# Side-chain substitutions in a minibinder against a DUF4375 domain-containing protein

The target was a DUF4375 domain-containing protein from Alteromonadaceae, with the sequence: MADSLDVVFEFVEPVIEKLEKKGSDSLSELETTILSVWLLEADVNNGGFNQYFWNSSGDFANQVVSSLHNIGAVETAGIVKAALANFPNSTPPTNRIERQNTLEALEESGALKLDSLDSEFYEYPCDLTELMYQYLLNQGAVSGT

The starting design was a 65-residue minibinder: MKFSLEDFENLTPRQQEIRDVLEDDFGIDEEAFEELAEADADPSKVHNRISYLILLAIQVIRKKR

Here is the predicted structure of the unmutated complex.
């Protein structure tokens, strides 16, 4: 029986290559859903929401709340929505350089309030790996064991 | 960045948990992790062995909690 993390990674790995070669417009809704959640989970655990918005993972920041709802991660979607609210109009720039500049300005002014949201995320109200795995099963993209 | 040598003593509790698991359970020492993190700083390369390792460590952390 395959580990659910390994199943999700096997799906994500070619999606990352597709993103790099063909751009985000080449991705299906399923591919975008899983990739955006995968990148969110990895970067928030690595360095908090600050790291997430700083890295290219944040290019998906305006999609990932919808992606979390798609997999049923409602509580986590609420946490991410609160993190987005740190940005003007709750909308981080999609352009990475603009987003990095905005993040620096917010941090310098003292307006950036992410630490408590990192802590909420780390409580793992949703089992994100399991939800991604179940979503892949439900969409017919992987086989059950 | 947060796993760089200059920031070693300033790791967050979460980063420290991840580092400990990677070293203890998977044999990935700090130098190896920092090399991977530095290589992963290229945003055109979402080529991300670091992401898998982080989430692998999180599975261990969540099971041991």
């Amino acid at each position: 029986m395959a580990d659910s993390l390994d199943v999700v990674f096997e799906f994500v790995e070619p999606v990352i290559e597709k993103l790099e070669k063909k751009g985000s417009d080449s991705l299906s809704e399923l591919e975008t859903t899983i990739l955006s959640v995968w990148l969110l989970e990895a970067d928030v655990n690595n360095g908090g929401f600050n790291q997430y918005f700083w890295n290219s993972s944040g290019d998906f920041a305006n999609q990932v709340v919808s992606s979390l709802h798609n997999i049923g991660a409602v509580e986590t979607a609420g946490i991410v929505k609160a993190a987005l609210a740190n940005f003007p109009n709750s909308t981080p720039p999609t352009n990475r350089i603009e987003r990095q500049n905005t993040l620096e300005a917010l941090e310098e002014s003292g307006a950036l309030k992410l630490d408590s949201l990192d802590s909420e995320f780390y409580e793992y109200p949703c089992d994100l790996t399991e939800l991604m795995y179940q979503y892949l099963l439900n969409q017919g993209a992987v086989s059950g064991t | 960045m947060k796993f760089s040598l200059e920031d070693f003593e300033n790791l967050t509790p979460r980063q420290q948990e991840i580092r400990d698991v990677l070293e203890d359970d998977f044999g990935i020492d700090e130098e190896a992790f920092e090399e991977l993190a530095e290589a992963d700083a290229d945003p055109s390369k979402v080529h991300n062995r670091i992401s898998y390792l982080i989430l692998l460590a999180i599975q261990v952390i969540r099971k041991k909690r």

The site was largely helical, combining a hydrophobic surface (target Leu5, Phe9, Ile16, Trp38 and Ala42) with polar and acidic neighbours. The binder's third helix laid Val46, Tyr52, Leu55 and Leu56 on that surface, and its Arg62 formed a salt bridge with target Asp127. From the first helix, Arg14 hydrogen-bonded to target Asn45, and Gln15 to the backbone of target Asn46.

None of these binders was made or assayed, and all structures and outcomes were computed. Each candidate was built from and compared with the parent, the best design up to that point. Substituted residues are always the binder's.

1. When threonine was introduced in place of Met1, valine in place of Ile58 and glutamate in place of Lys63, predicted binding went up. Val58 kept the isoleucine's contacts with target Asn45 and Tyr124, while Thr1 only grazed the target. Glu63 and binder Gln59 newly met target Met1, the glutamine hydrogen-bonding to its backbone. This engagement of the target's amino terminus may have helped, though no substitution was isolated. The candidate became the parent.

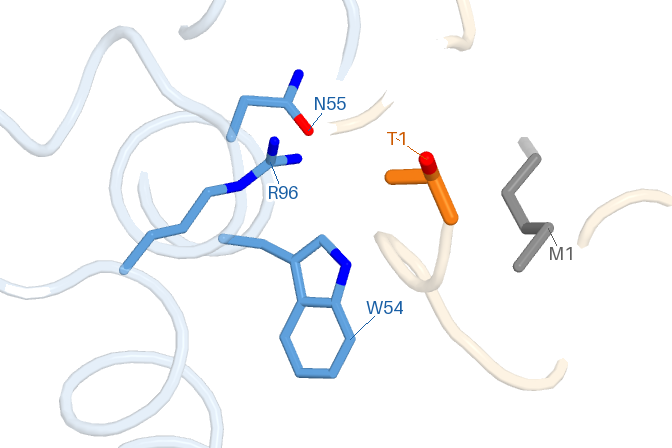
Threonine in place of Met1 near target Trp54, Asn55 and Arg96, with the old binder laid onto the new pose (old side chain gray, new orange, target residues blue). Only one of the repeated predictions is pictured each time, with dashes for its possible hydrogen bonds; the description keeps to bonds found in a majority of the models.

2. Under asparagine in place of Lys45, arginine in place of Tyr52 and tryptophan in place of Val58, modelled binding was far worse, and no reliable complex emerged. Tyr52 had covered target Leu5, Phe9 and Trp38 and hydrogen-bonded to Asp6. Losing that ring, or crowding the valine's site with an indole, could have been responsible.

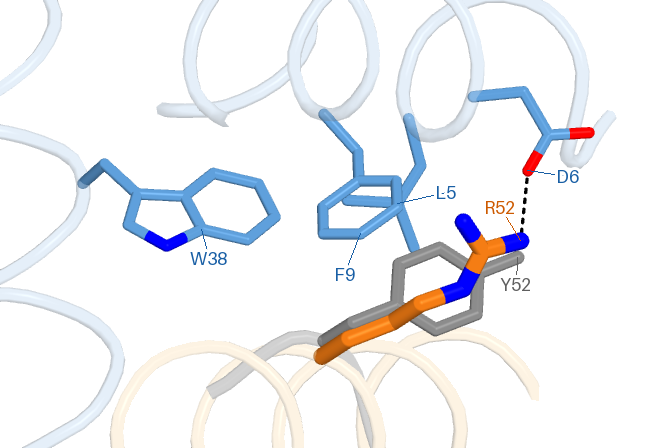
Arginine in place of Tyr52, with target Leu5, Asp6, Phe9 and Trp38.

3. With phenylalanine in place of Leu5, leucine in place of Val46 and phenylalanine in place of Val58, predicted binding fell steeply, again without a credible pose. Val46 had rested on target Ile16, whereas binder Leu5 had no persistent contact. The recurring feature was an aromatic residue at position 58, suggesting limited room beside target Asn45 and Tyr124.

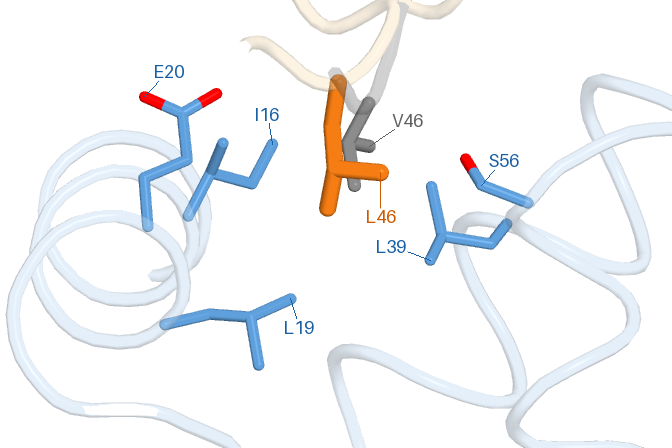
Leucine in place of Val46, with target Ile16, Leu19, Glu20, Leu39 and Ser56.

4. As for isoleucine in place of Leu5, valine in place of Ile18 and phenylalanine in place of His47, computed binding suffered. Phe47 gained contact with target Leu39, but the shorter Val18 no longer reached target Asn45. Added hydrophobic contact was apparently insufficient to offset the other changes.

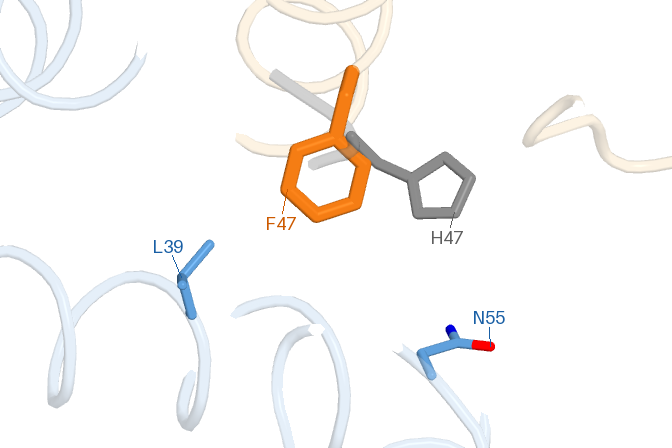
Phenylalanine in place of His47, with target Leu39 and Asn55.

5. Leucine in place of Phe3, valine in place of Ile50 and arginine in place of Glu63 gave a binder predicted to be on par with the parent, which was retained. Position 3 lost its contact with target Gln51, and position 50 stayed off the interface. Arg63 met target Met1 as the glutamate had, so the sign of that charge seemed unimportant.

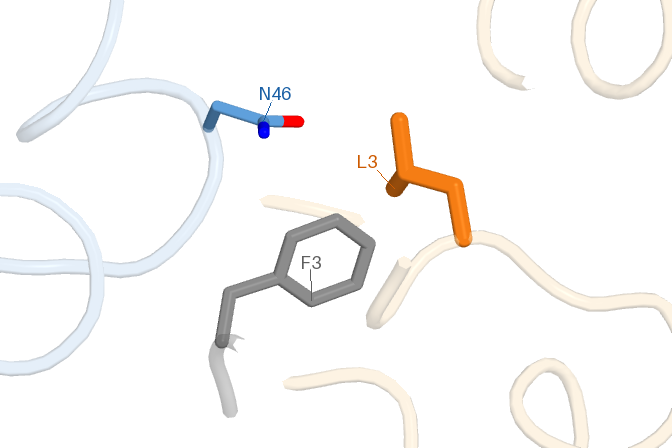
Leucine in place of Phe3 near target Asn46, with the old binder laid onto the new pose.

6. The candidate with valine in place of Arg14 and phenylalanine in place of Leu55 behaved in the model as a severely compromised binder that could not be placed with confidence. Valine could not reproduce the arginine's hydrogen bond to target Asn45. Leu55 had nestled among target Leu5, Trp38, Glu41 and Ala42, where a rigid ring may not have fitted.

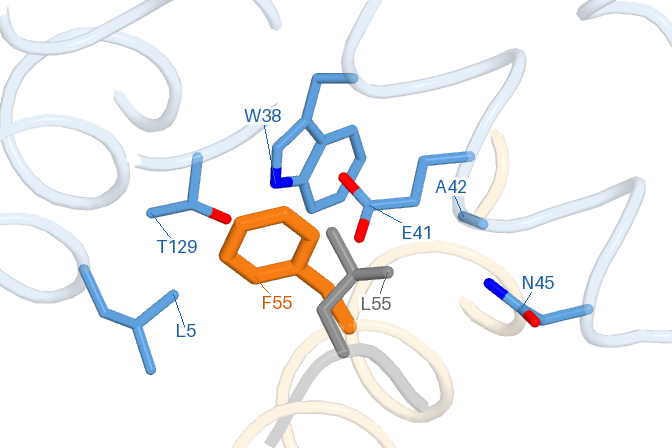
Phenylalanine in place of Leu55, with target Leu5, Trp38, Glu41, Ala42, Asn45 and Thr129.

7. When arginine was put in place of His47, alanine in place of Tyr52 and lysine in place of Leu55, predicted binding went down sharply. Arg47 gained a salt bridge with target Asp43, but Ala52 lost the tyrosine's contact with target Leu5 and its hydrogen bond to Asp6. Lys55 brought a charge into a largely hydrophobic pocket, plausibly at a cost in desolvation.

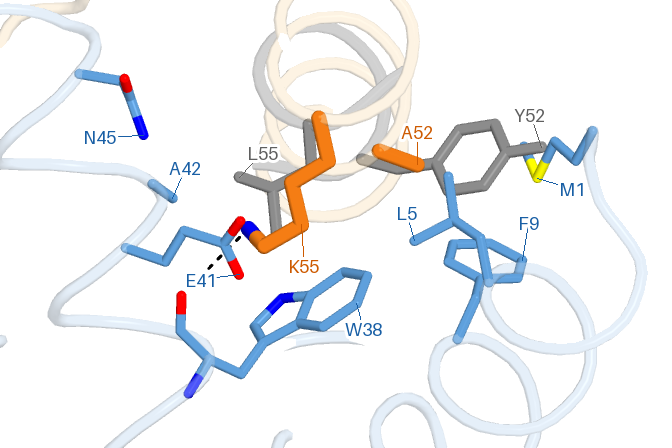
Lysine in place of Leu55 and alanine in place of Tyr52, with target Met1, Leu5, Phe9, Trp38, Glu41, Ala42 and Asn45.

8. Under methionine in place of Thr1, alanine in place of Ser44 and glutamate in place of Gln59, modelled binding was essentially unaffected, and the parent stood. Glu59 still lay against target Met1 and Leu5, with its backbone hydrogen bond shifted from Met1 to Ala2. Ala44 merely brushed target Ile16 and Glu20.

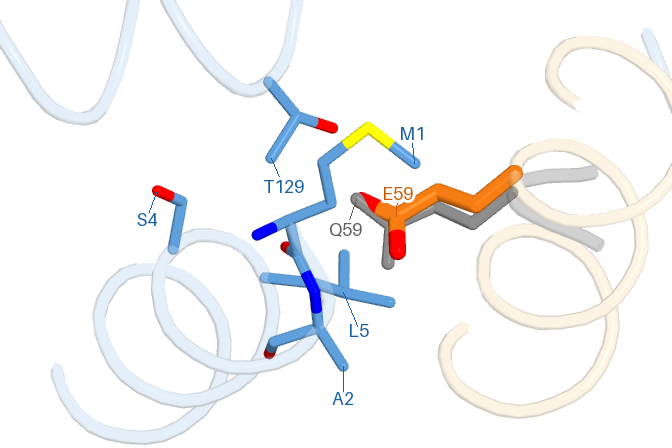
Glutamate in place of Gln59, with target Met1, Ala2, Ser4, Leu5 and Thr129.

9. With alanine in place of Ser44, histidine in place of Asn48 and arginine in place of Tyr52, predicted binding rose. Asn48 had met only target Ile16. His48 also lay against target Phe9, Val12, Glu13 and Trp38, hydrogen-bonding to Trp38 and the Phe9 backbone, as suits a ring that is both flat and polar. Arg52 stayed on Phe9 and formed a salt bridge with target Asp6, so arginine here was not inherently prohibitive, despite candidate 2. This became the parent, although its Asp42 now lay near the like charge of target Glu20.

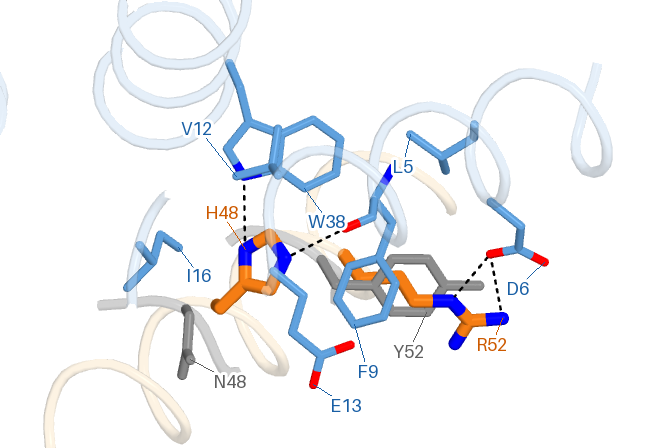
Histidine in place of Asn48 and arginine in place of Tyr52, with target Leu5, Asp6, Phe9, Val12, Glu13, Ile16 and Trp38.

10. In the case of proline in place of Asp42 and methionine in place of Lys45, computed binding improved. Pro42, in the loop before the third helix, made no lasting contact but removed the acid near target Glu20, against which binder Ala44 now settled. Met45 lay on target Glu13 and Ile16, where the lysine had been disengaged. Both relief of repulsion and added packing may have contributed, and the candidate became the parent.

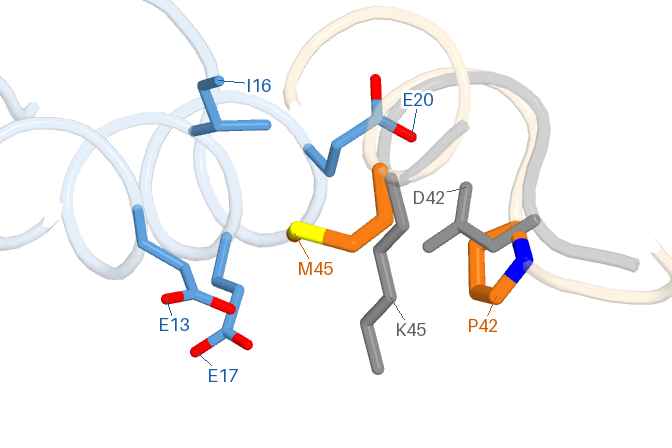
Methionine in place of Lys45 and proline in place of Asp42, with target Glu13, Ile16, Glu17 and Glu20.

11. Methionine in place of Thr1, tyrosine in place of Arg52 and alanine in place of Val58 yielded what was expected to be a poorer binder than the parent. Tyr52 regained target Leu5 but reduced the salt bridge with Asp6 to a hydrogen bond. Ala58 scarcely reached target Asn45 and Tyr124, and binder Ile18 lost Asn45, suggesting that position 58 could also be underfilled.

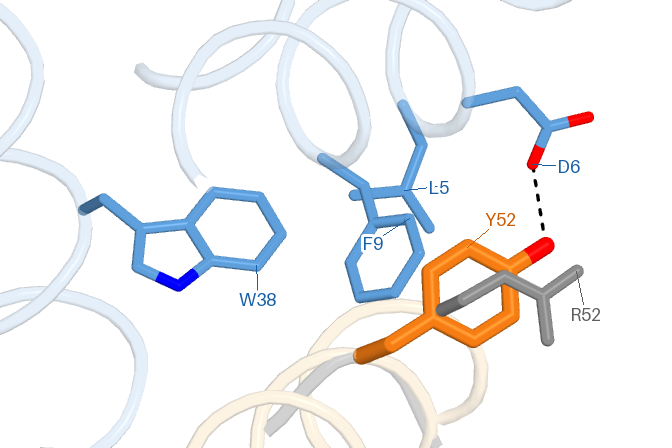
Tyrosine in place of Arg52, with target Leu5, Asp6, Phe9 and Trp38.

12. The candidate with methionine in place of Thr1 and phenylalanine in place of His48 was modelled as a weaker binder. Phe48 touched the same target residues as the histidine but could not hydrogen-bond to Trp38 or the Phe9 backbone. Since the new methionine only skimmed the target, the loss of ring polarity was the likelier cause.

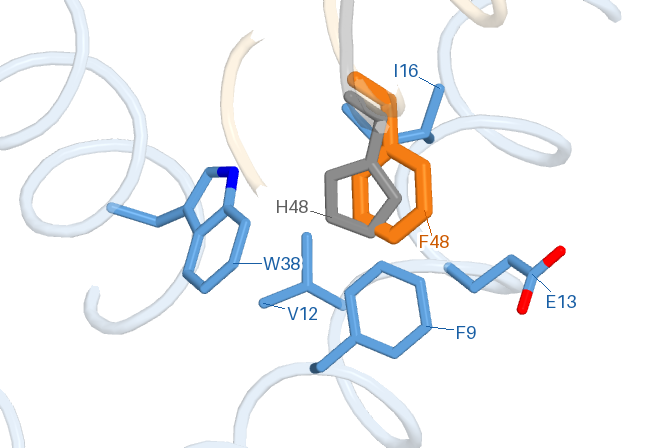
Phenylalanine in place of His48, with target Phe9, Val12, Glu13, Ile16 and Trp38.

13. When phenylalanine was placed in the binder in place of Leu5, glycine in place of Ala44 and serine in place of Arg65, predicted binding stayed flat, leaving the parent unchanged. Gly44 exchanged packing against target Glu20 for a backbone hydrogen bond, and Ser65 gave up the arginine's bond to the backbone of target Tyr122. Binder Phe5 stayed clear of the target, and its tolerance here made it an unlikely culprit in candidate 3.

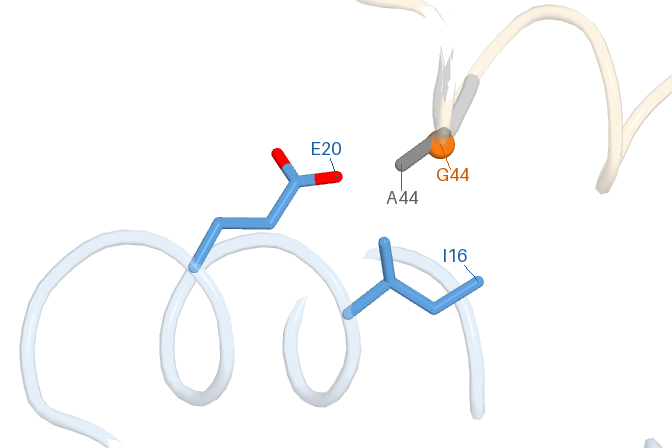
Glycine in place of Ala44, with target Ile16 and Glu20.

14. Under arginine in place of Lys2, asparagine in place of His48 and serine in place of Arg52, modelled binding was worse. Asn48 preserved the hydrogen bond to target Trp38 but lost Val12, Glu13 and the bond to the Phe9 backbone. Ser52 forfeited the salt bridge with target Asp6. New contacts of Arg2 with target Asn50 and Trp54 apparently did not compensate.

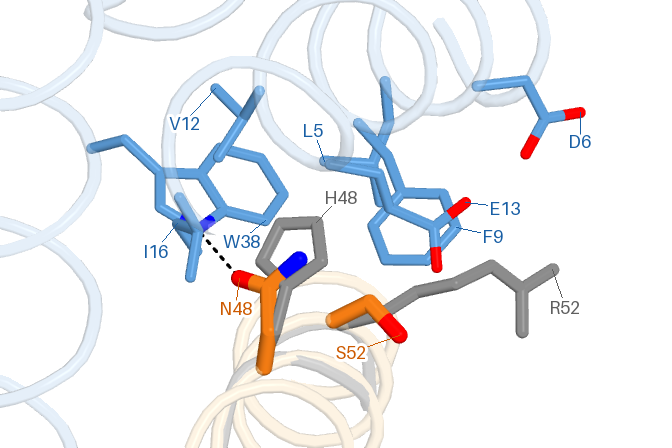
Asparagine in place of His48 and serine in place of Arg52, with target Leu5, Asp6, Phe9, Val12, Glu13, Ile16 and Trp38.

15. With methionine in place of Lys2 and threonine in place of His48, predicted binding fell. Position 2 remained marginal. Thr48 touched target Phe9, Ile16 and Trp38 without the histidine's hydrogen bonds, and binder Ile54 and Leu55 lost target Asn45 and Ala42, respectively. The helix may have been less well seated, despite a new salt bridge from binder Arg49 to target Glu13.

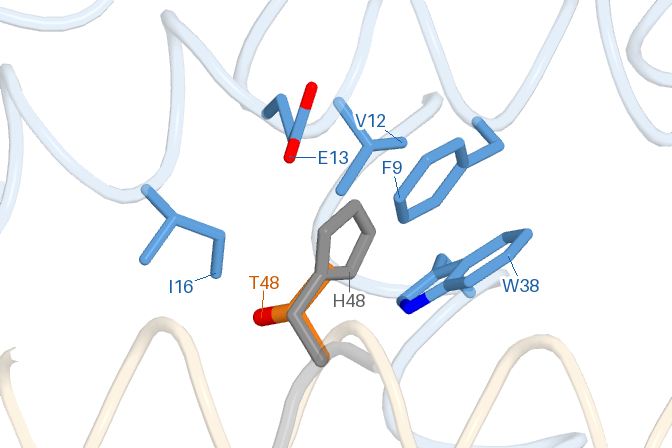
Threonine in place of His48, with target Phe9, Val12, Glu13, Ile16 and Trp38.

16. As for methionine in place of both Phe3 and Ile18, with alanine in place of Glu63, computed binding was about the same, and the parent was kept. Positions 3 and 63 had been only lightly engaged. Met18 had looser contact with target Asn45, perhaps offset by a new hydrogen bond from binder Arg14 to that residue's backbone.

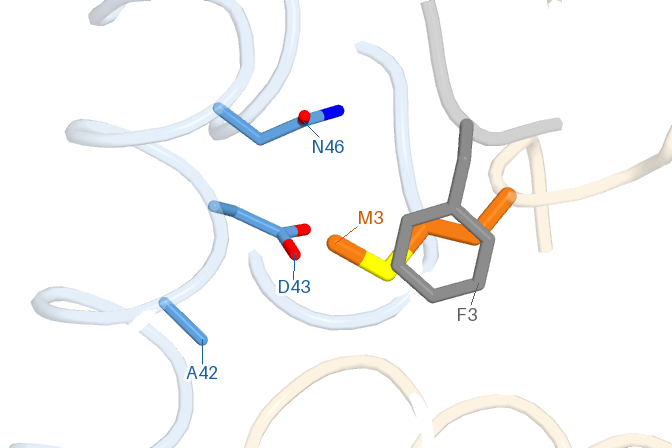
Methionine in place of Phe3, with target Ala42, Asp43 and Asn46.

17. Proline in place of Lys2 and lysine in place of Leu55 gave a binder predicted to be poorer than the parent. Pro2 remained peripheral. Lys55 kept the leucine's neighbours and added a salt bridge with target Glu41 and a hydrogen bond to the Trp38 backbone. As in candidate 7, the new polar bonding may not have repaid the cost of burying a charge.

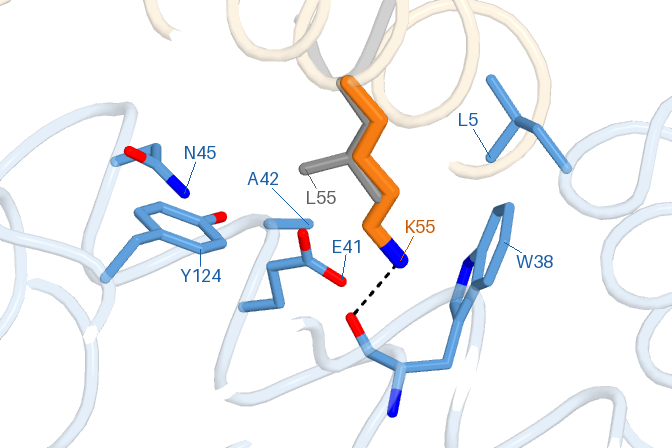
Lysine in place of Leu55, with target Leu5, Trp38, Glu41, Ala42, Asn45 and Tyr124.

18. The candidate with leucine in place of Gln15 and serine in place of His48 was modelled as equivalent to the parent and did not displace it. Leu15 lost the hydrogen bond to the backbone of target Asn46, and Ser48 only grazed the histidine's site. Binder Thr1 and Lys2 gained contacts with target Leu19, Ser56 and Asp59, which may have compensated. The contacts did not fully explain the result, and His48 could not be considered indispensable.

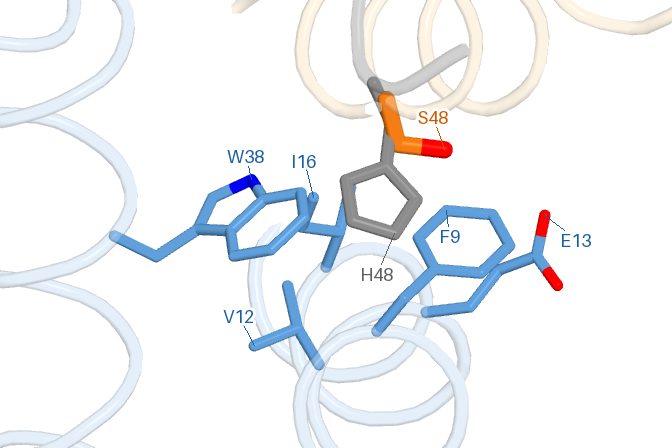
Serine in place of His48, with target Phe9, Val12, Glu13, Ile16 and Trp38.

The best design overall was candidate 10, which had a confidently modelled interface and was predicted to bind far better than the starting design. It carried Thr1, Pro42, Ala44, Met45, His48, Arg52, Val58 and Glu63, accumulated through candidates 1, 9 and 10.

Its sequence was: TKFSLEDFENLTPRQQEIRDVLEDDFGIDEEAFEELAEADAPPAMVHHRISRLILLAVQVIREKR

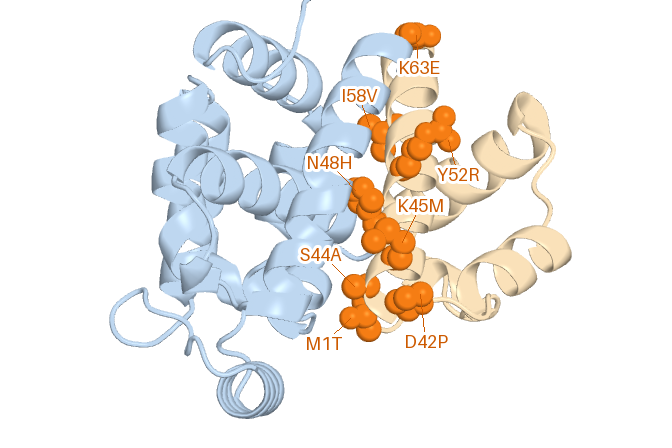
The final complex, with the target pale blue, the binder pale orange and the side chains that differ from the start as orange spheres.

Although substitutions were always made in combination, the predictions favored an interface carried by the binder's third helix. They preferred leucine at position 55, in the pocket by target Trp38, and a modest aliphatic residue such as valine at 58, beside target Asn45 and Tyr124. Histidine at 48 generally fared best, packing and hydrogen-bonding between target Phe9 and Trp38. Arginine at 52 complemented target Asp6, and methionine at 45 covered target Ile16. Binder Arg14 and Arg62 supplied polar links to target Asn45 and Asp127, while positions 1, 3, 5 and 63 appeared permissive. The predictions argued against lysine at 55, aromatic bulk at 55 or 58, truncation at 52 or 58, and an acidic residue near target Glu20.